The target is NAD kinase (nadK) from Syntrophomonas wolfei subsp. wolfei.

Target sequence: MKIILVNNRFKENTEKKAQEIAGQLSALNVEVIIDNGLDEPYAGTVDFIMVLGGDGTMLRAARRYGQRAIPVLGVNMGTVGFLSNIEINELAEYLPLILREEYSLEARMMLEVAVFQQQSLLTRVFCLNELLLRSNSPRMLSFALEISGQKLEPYRGDGLIVSTTTGSTAYSLSAGGPIADPQLDAFIVTPVASHIINKRPLVVSPEREISLHLLEEREAIIGIDGQIKMDFGAENRVLIKRAPHPLLMVNLKAKPFFTSIDRSLQRQ

Starting antibody Fv, with heavy (HC) and light (LC) chains each numbered sequentially: VH: QVQLQQWGAGLLKPSETLSLTCAVYGGSFSGYYWSWIRQPPGKGLEWIGEIYHSGYTNYNPSLKSRVTISVETSKNQFSLKLSSVTAADTAVYYCAREGFLEWSPYGMDVWGRGTLVTVSS VL: DIEMTQSPDSLAVSLGERATINCRSSQSVLYKSNNKNYLAWYQQNPGQPPKLLIYWASTRESGVPDRFSGSGSGTDFTLTISSLQAEDVAVYYCQQYYSTPYTFGQGTKVEIK

In silico complex, binder last:
Amino acid sequence: MKIILVNNRFKENTEKKAQEIAGQLSALNVEVIIDNGLDEPYAGTVDFIMVLGGDGTMLRAARRYGQRAIPVLGVNMGTVGFLSNIEINELAEYLPLILREEYSLEARMMLEVAVFQQQSLLTRVFCLNELLLRSNSPRMLSFALEISGQKLEPYRGDGLIVSTTTGSTAYSLSAGGPIADPQLDAFIVTPVASHIINKRPLVVSPEREISLHLLEEREAIIGIDGQIKMDFGAENRVLIKRAPHPLLMVNLKAKPFFTSIDRSLQRQ
Amino acid sequence: QVQLQQWGAGLLKPSETLSLTCAVYGGSFSGYYWSWIRQPPGKGLEWIGEIYHSGYTNYNPSLKSRVTISVETSKNQFSLKLSSVTAADTAVYYCAREGFLEWSPYGMDVWGRGTLVTVSS
Amino acid sequence: DIEMTQSPDSLAVSLGERATINCRSSQSVLYKSNNKNYLAWYQQNPGQPPKLLIYWASTRESGVPDRFSGSGSGTDFTLTISSLQAEDVAVYYCQQYYSTPYTFGQGTKVEIK
């Protein structure tokens, strides 16, 4: 059995703990690859991914490995979030179940985000929470939104968020979007500081294609999961689709989404 | 290793429709753009267009009014149709994979062997 | 459209000598966000499809001999064959994939002097 162990080296106790867990797994004849974010993603075949940390570390793991259809377990290291399933002090208790593959999987929709220069692909990334289009200057943006080729009235404001349901509790929520059940597949399209009175958040079928481009020359940025930033100009277009594979989240311990919402949001 | 096999009729009369198919072996069809490129005898290369595995297409504006590229995902195949052909469309036609690495395209890394299509006068 | 201009159109080089091919784009092919030039070099032997040699202006494709190298950024690019071999007699094309339509240079025929 081969496992990727994902941590964030900049969290003071996660690297030491990752080495301890790797040692425990190696003693059980489990091959462990440590991904601390510094190197390229591991390219070889693996059976399981264990994420040590909070939601941010899970977002990076999802972007790196989410399209490989590999089970991903979130292990909380102290900060309660939406994406961990067990606590670090429970890992020894659940480890036999992990090794026997005795767990359920919850599918979480991901976005496929493609940025173009006059229809030439410049980059394609996957994300779990959201794409943000925002102004990179004091001036507001004027931009077009198309949904499956249907052009909406132009937007004017600070930007736009296209979120998964998992991302509905992230930046989308702060911008006025709804909390969505993460078991649903949908896009949530939330304007950021719109100067257009009638622009409301939209909930859109996951089968749609969403396209964005600027209508004026402005300095703008595409943000991915709040962790990747890309320049975006008038010559660019972004296309957003449901990713080919969902993130397969491991469920070892029941974690009711609705009863935990207030607690999880307040700890941010 | 990824290999491309292409086929279709090699001799056409003016006004007919060129139809070529490319099949993908030994690798993933999903996650890539697939291109058609042509080369008139003794001349350079011209990109015709591309298709993503989902069916999304981009065409060379010079050919857009006559070109259709389509995909049959269940068979790992994509095809080219070029309508209203003339002698100027005589060329070797190639299918190719657009390479993708480190979140970025890197040019056409796998090519079919080519199909000579001749449009008679 | 981004026009790609190669020079020279043909080149005769003695075995073991250096061959240099230039390519100029009418617009920059550098994607600033990732600092990659979306430029490739291809080799085409008679009767064969093109073969990818270099991508991102300077990165060799797997299996390409070390004598092939690419350089340049933005609009000006060079393919260098440091020591020409008999099997390097071919036509060479640069290509941009920064903006559609993707475009190729007109080709440079390399021959042995």

Every structure and every effect on binding described here is a computed prediction, not a measurement.

## Mutant 1

Problem: The starting design, our first parent, has no reliable pose on the target, so LC Y98 in CDR-L3 has no assignable contacts. Is LC Y98N a neutral change for predicted binding?

Solution: Yes, neutral. With a small amide replacing the aromatic ring, the design fares just as poorly and still has no reliable pose. The parent stays.

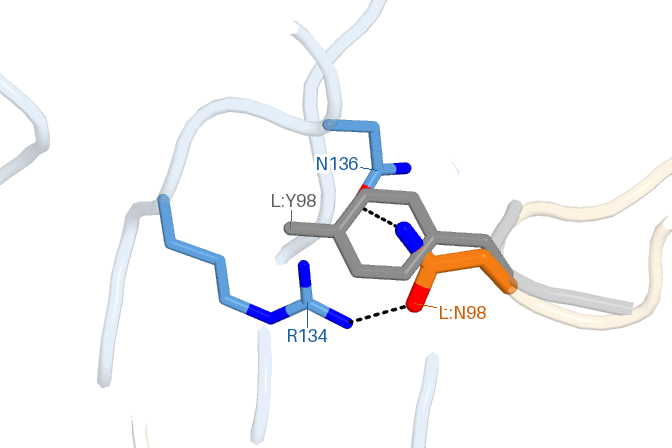
LC Y98N with target R134 and N136, the old binder overlaid on the new pose (old side chain gray, new orange, target residues blue). Each close-up shows one of several predicted models, with close polar atoms joined by dashes; the description keeps to bonds found in a majority of the models.

## Mutant 2

Problem: LC Y102, also in CDR-L3, likewise has no defined partner. Does LC Y102W compromise predicted recognition of the target?

Solution: No, predicted recognition is unaffected and remains poor. A larger aromatic ring does not settle the pose, and the change is dropped.

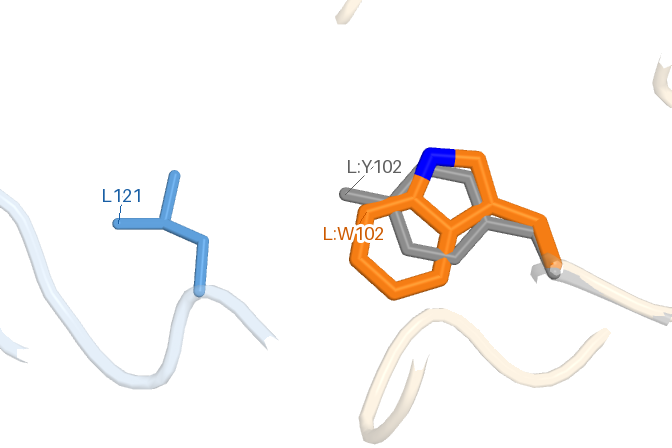
LC Y102W with target L121, the old binder overlaid on the new pose.

## Mutant 3

Problem: LC K32 lies in CDR-L1, its contacts unknown. Is the LC K32S variant expected to gain or lose affinity compared with the parent?

Solution: Neither; predicted affinity stays low. Removing this long, positive side chain leaves the placement uncertain, and the parent is kept.

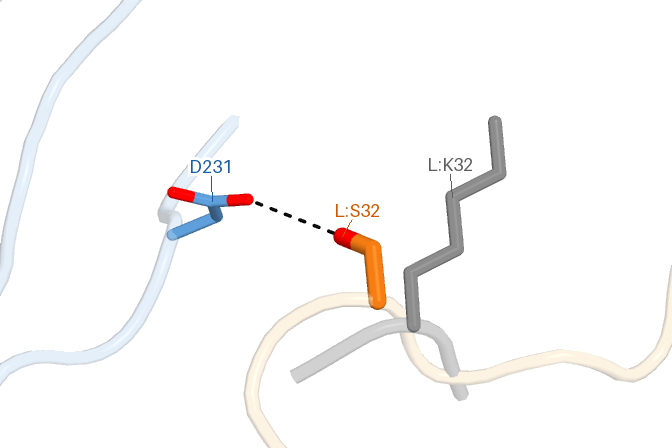
LC K32S with target D231.

## Mutant 4

Problem: HC E102 and HC Y106 sit in CDR-H3, with no dependable contacts. Is HC E102D/HC Y106F neutral as far as modelled binding goes?

Solution: Yes, neutral. Shortening the acid and removing the hydroxyl together yield no convincing pose. Neither change is kept.

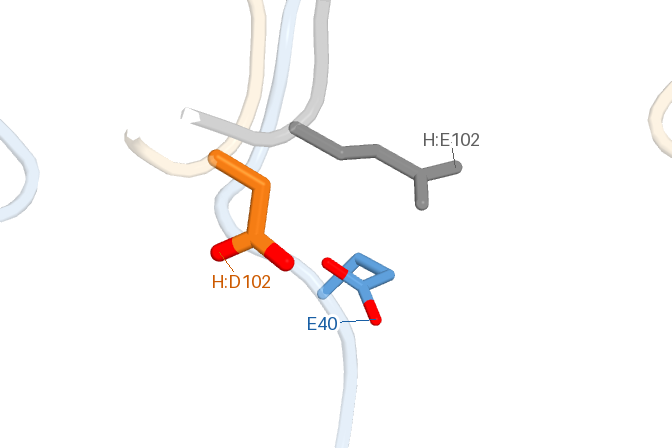
HC E102D with target E40.

## Mutant 5

Problem: LC Y102 still has no defined partner. Does LC Y102R compromise predicted recognition?

Solution: No, predicted recognition improves greatly, and this mutant becomes the parent. A credible pose appears, with LC R102 hydrogen bonding to S120 on a target strand. Arginine's long reach and hydrogen-bond donors probably suit this serine in a way that the rigid rings of tyrosine and tryptophan do not.

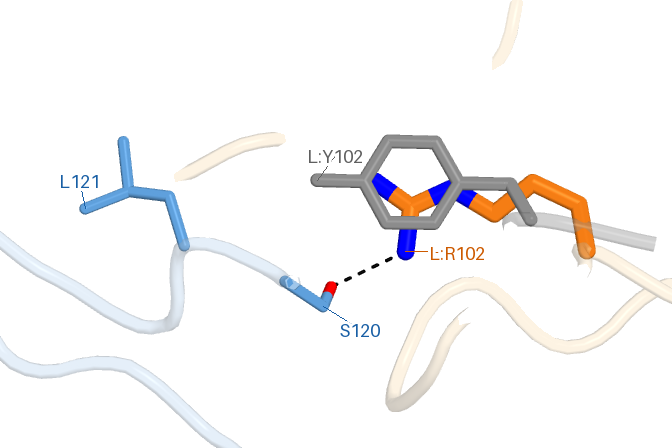
LC Y102R with target S120 and L121.

## Mutant 6

Problem: LC Y38 in CDR-L1 rests against target L122 and hydrogen bonds to its backbone. Explain whether LC Y38F gains or loses predicted affinity.

Solution: It loses a great deal of predicted affinity and is discarded. The pose is no longer reliable. Phenylalanine keeps the ring and lacks only the hydroxyl, which suggests that the bond to the target backbone is an important anchor.

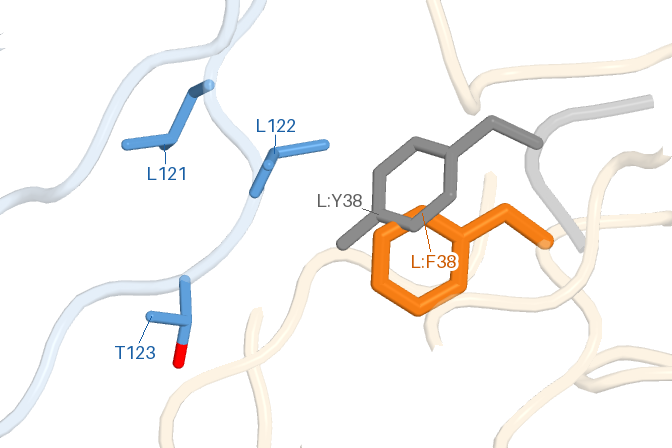
LC Y38F with target L121, L122 and T123.

## Mutant 7

Problem: In CDR-H2, HC S54 has no stable contact and HC Y56 just grazes target Q119. LC K32 has no consistent partner. Is HC S54R/HC Y56S/LC K32S neutral for predicted binding?

Solution: No, it is predicted to be highly detrimental, so the parent stays. The mutant cannot be placed with confidence, leaving no contacts to show which change is responsible.

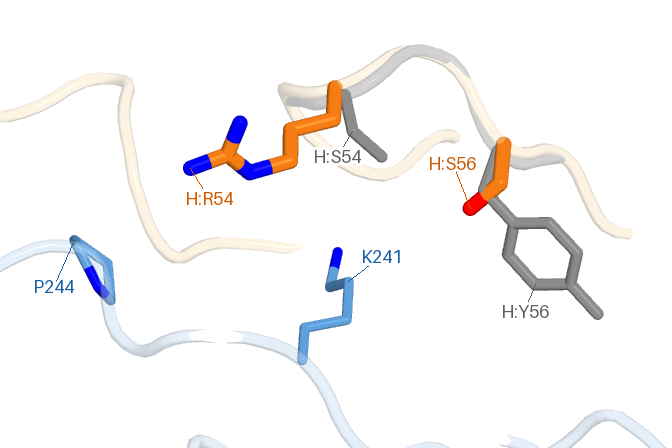
HC S54R/HC Y56S with target K241 and P244, the old binder overlaid on the new pose.

## Mutant 8

Problem: Again HC Y56 only brushes target Q119, and LC K32 makes no lasting contact. Does HC Y56E/LC K32S compromise modelled recognition?

Solution: No, modelled recognition improves, and both changes enter the parent. HC E56 finds no stable partner, while LC S32 lightly touches target D231. These contacts hardly explain the gain. LC K32S alone was neutral in mutant 3, but in a parent without a reliable pose, so neither change can take sole credit.

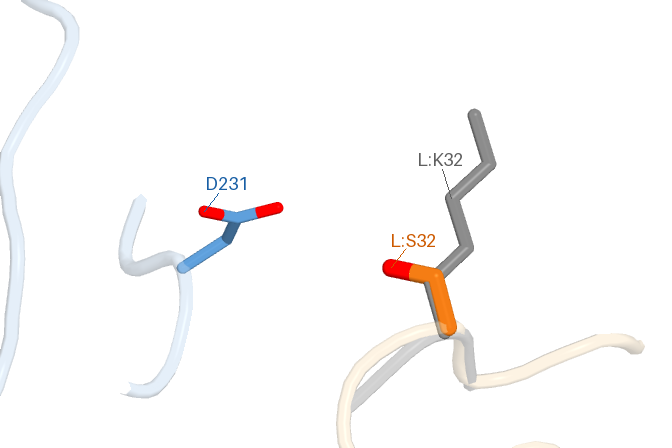
LC K32S with target D231.

## Mutant 9

Problem: HC E56 has no firm contact, and HC P105 in CDR-H3 lies against target L122. Does HC E56S/HC P105L gain or lose predicted affinity?

Solution: Neither; predicted affinity is roughly conserved, and the parent stays. HC S56 has no stable partner, HC L105 skims target L121 and L122, and the pose shifts. HC N58 loses its bond to the target Q119 backbone, and HC W103 loses its backbone bond and packing with target R124. In exchange, HC S30 meets target P244, the HC G31 backbone bonds to target R124, and HC Y52 bonds to target E112. The gains and losses appear to cancel.

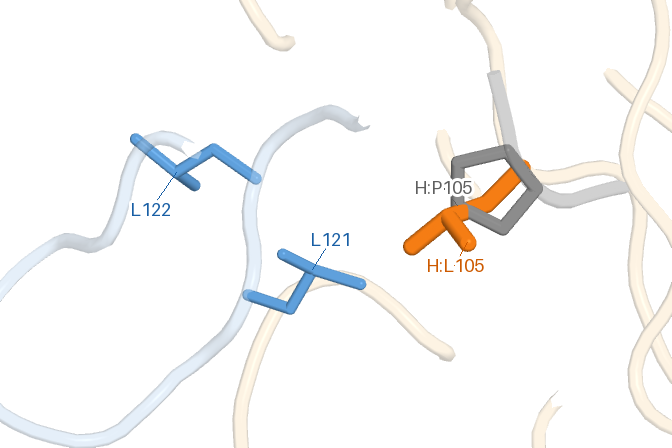
HC P105L with target L121 and L122, the old binder overlaid on the new pose.

## Mutant 10

Problem: HC E102 has no stable contact, and LC N34 in CDR-L1 only grazes target L122 and T123. Is HC E102H/LC N34Y neutral for computed binding?

Solution: No, it is predicted to be beneficial, and it becomes the parent. HC H102 packs against target loop residue E40 and hydrogen bonds to it. LC Y34 bonds to target T123 and lies across T123 and M230. Histidine plausibly suits an acidic neighbour better than glutamate does, while tyrosine offers more reach and surface than asparagine. Their separate contributions are unknown.

Nearby, HC Y52, HC W103 and LC Y31 gain packing with target R124, V125 and T123, respectively. HC W103 leaves target F126, and hydrogen bonds from HC S104 to target T123 and from LC Y98 to target Q117 disappear.

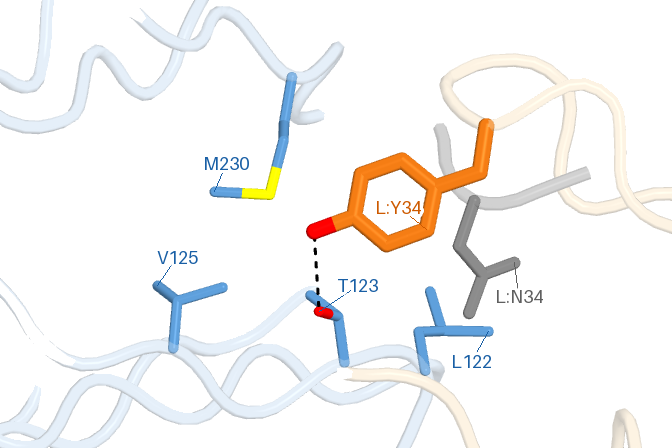
LC N34Y with target L122, T123, V125 and M230.

## Mutant 11

Problem: HC S104 in CDR-H3 brushes target L122, and LC S99 in CDR-L3 brushes target S120. Does HC S104T/LC S99T compromise predicted recognition?

Solution: Probably yes, and the parent is retained. Both threonines make only glancing contact, HC T104 with target L122 and T123 and LC T99 with target S120. Neighbouring LC T100 loses its packing against that serine, so the added methyl groups may disturb the fit.

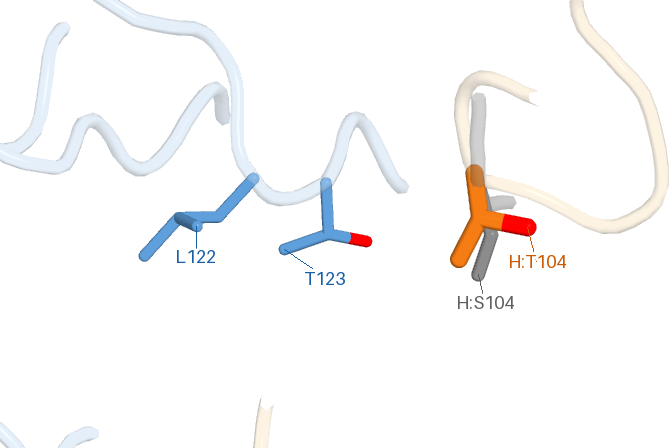
HC S104T with target L122 and T123.

## Mutant 12

Problem: HC S54, LC S32 and LC S99 lightly touch target K241, D231 and S120, respectively. Explain whether HC S54E/LC S32R/LC S99K gains or loses predicted affinity.

Solution: Neither; predicted affinity is about the same, and the changes are not kept. HC E54 forms a salt bridge with target K241 but approaches the negative target E209. HC E56, near that same glutamate in the parent, now pairs with target R237 instead. LC K99 packs against target Q117, LC Y98 regains its bond there, and LC R32 merely grazes target D231. Repulsion and the cost of removing water from charged groups may offset the new interactions.

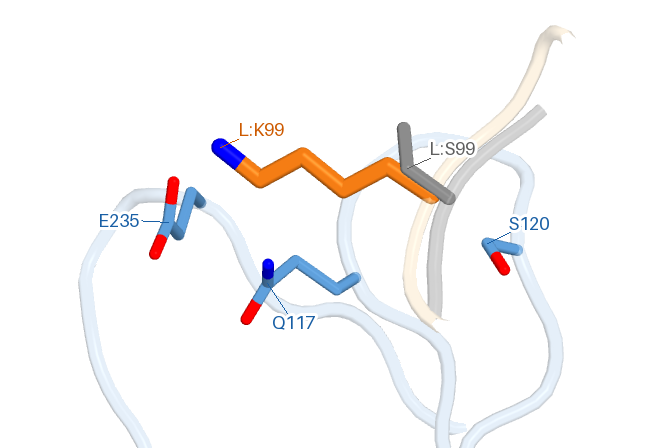
LC S99K with target Q117, S120 and E235.

## Mutant 13

Problem: HC E56 sits near the like-charged target E209, HC H102 bonds to target E40, and LC Y34 engages target T123 and M230. Is HC E56S/HC H102K/LC Y34N neutral for predicted binding?

Solution: No, it is predicted to be strongly detrimental, and the parent stays. HC S56 has no stable contact, HC K102 packs against target E40 without a hydrogen bond, and LC N34 only skims target L122. HC Y52 also loses its packing with target R124. The lost bonds and packing likely outweigh any relief of repulsion.

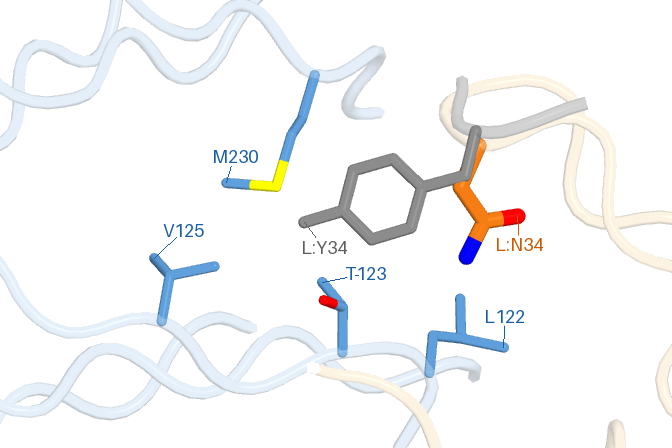
LC Y34N with target L122, T123, V125 and M230.

## Mutant 14

Problem: The parent still has HC E56 near target E209, HC H102 on target E40, and LC Y34 on target T123 and M230. Does HC E56S/HC H102T/LC Y34N compromise modelled recognition?

Solution: Yes, modelled recognition is severely compromised, and the mutant is dropped. HC T102 scarcely reaches target E40, while HC S56 and LC N34 hold no stable contacts. As in mutant 13, losing the histidine and tyrosine interactions together is the likely cause, though no single change is isolated.

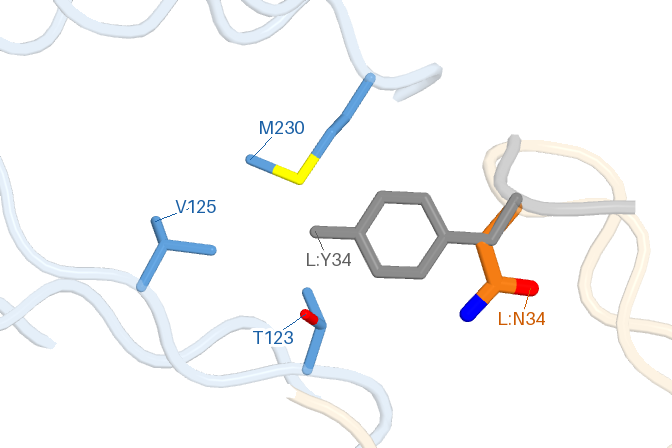
LC Y34N with target T123, V125 and M230.

## Mutant 15

Problem: LC Y38 packs against target L122 and bonds to its backbone. Is LC Y38H expected to gain or lose affinity compared with the parent?

Solution: It loses predicted affinity heavily, so the parent stands. LC H38 keeps the packing but not the hydrogen bond, and new packing between HC N58 and target Q119 does not compensate. Histidine is probably too short to reach the backbone. Like mutant 6, this points to the tyrosine hydroxyl.

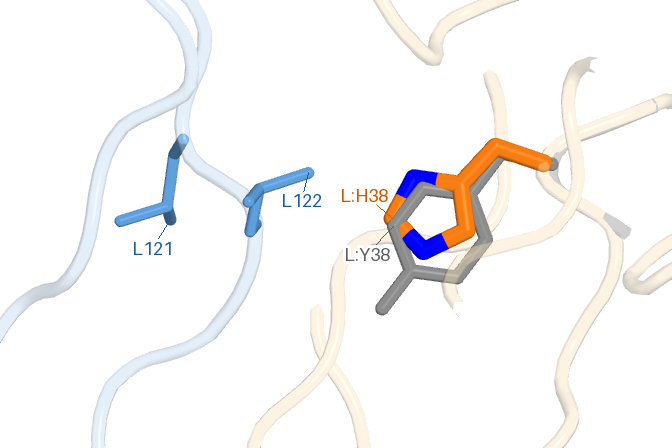
LC Y38H with target L121 and L122.

## What the target favors

The best design carries HC Y56E/HC E102H/LC K32S/LC N34Y/LC Y102R. It has a confidently modelled interface and is predicted to bind far better than the start.

Final sequence: VH: QVQLQQWGAGLLKPSETLSLTCAVYGGSFSGYYWSWIRQPPGKGLEWIGEIYHSGETNYNPSLKSRVTISVETSKNQFSLKLSSVTAADTAVYYCAREGFLHWSPYGMDVWGRGTLVTVSS VL: DIEMTQSPDSLAVSLGERATINCRSSQSVLYSSYNKNYLAWYQQNPGQPPKLLIYWASTRESGVPDRFSGSGSGTDFTLTISSLQAEDVAVYYCQQYYSTPRTFGQGTKVEIK

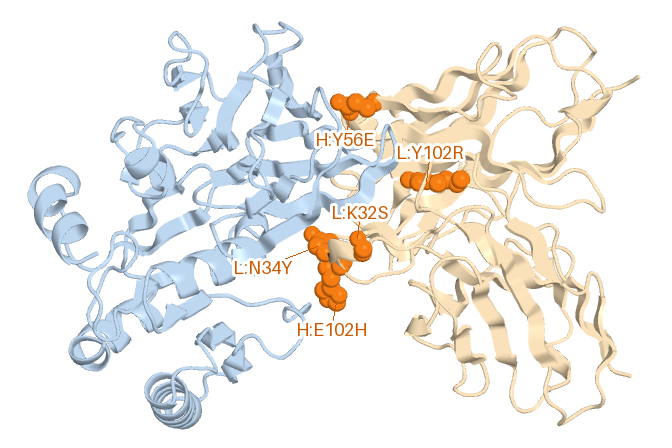
The final complex, with the target pale blue, the binder pale orange and the side chains that differ from the start as orange spheres.

The predictions favor a binder that grips the target strand from S120 to V125 with hydrogen bonds and aromatic packing. The clearest preferences are arginine at LC 102, bonding to target S120, and tyrosine at LC 38, bonding to the target L122 backbone. Tyrosine at LC 34, on target T123 and M230, and histidine at HC 102, on target E40, are favored as a pair. HC E56 and LC S32 also help as a pair, for reasons the contacts leave unclear.

HC W103 adds backbone hydrogen bonds to the strand and packs against target R64, R124 and V125. HC Y33, HC Y52, HC F100, LC Y31 and LC Y98 supply further aromatic contacts, although none of these positions is varied in a parent with a reliable pose.

The predictions argue against removing the LC Y38 hydroxyl, giving up HC H102 and LC Y34 together, and probably placing threonines at both HC 104 and LC 99. Extra salt bridges at the rim bring no net benefit in the combination tried, so the models favor preserving the bonds and packing along the strand first.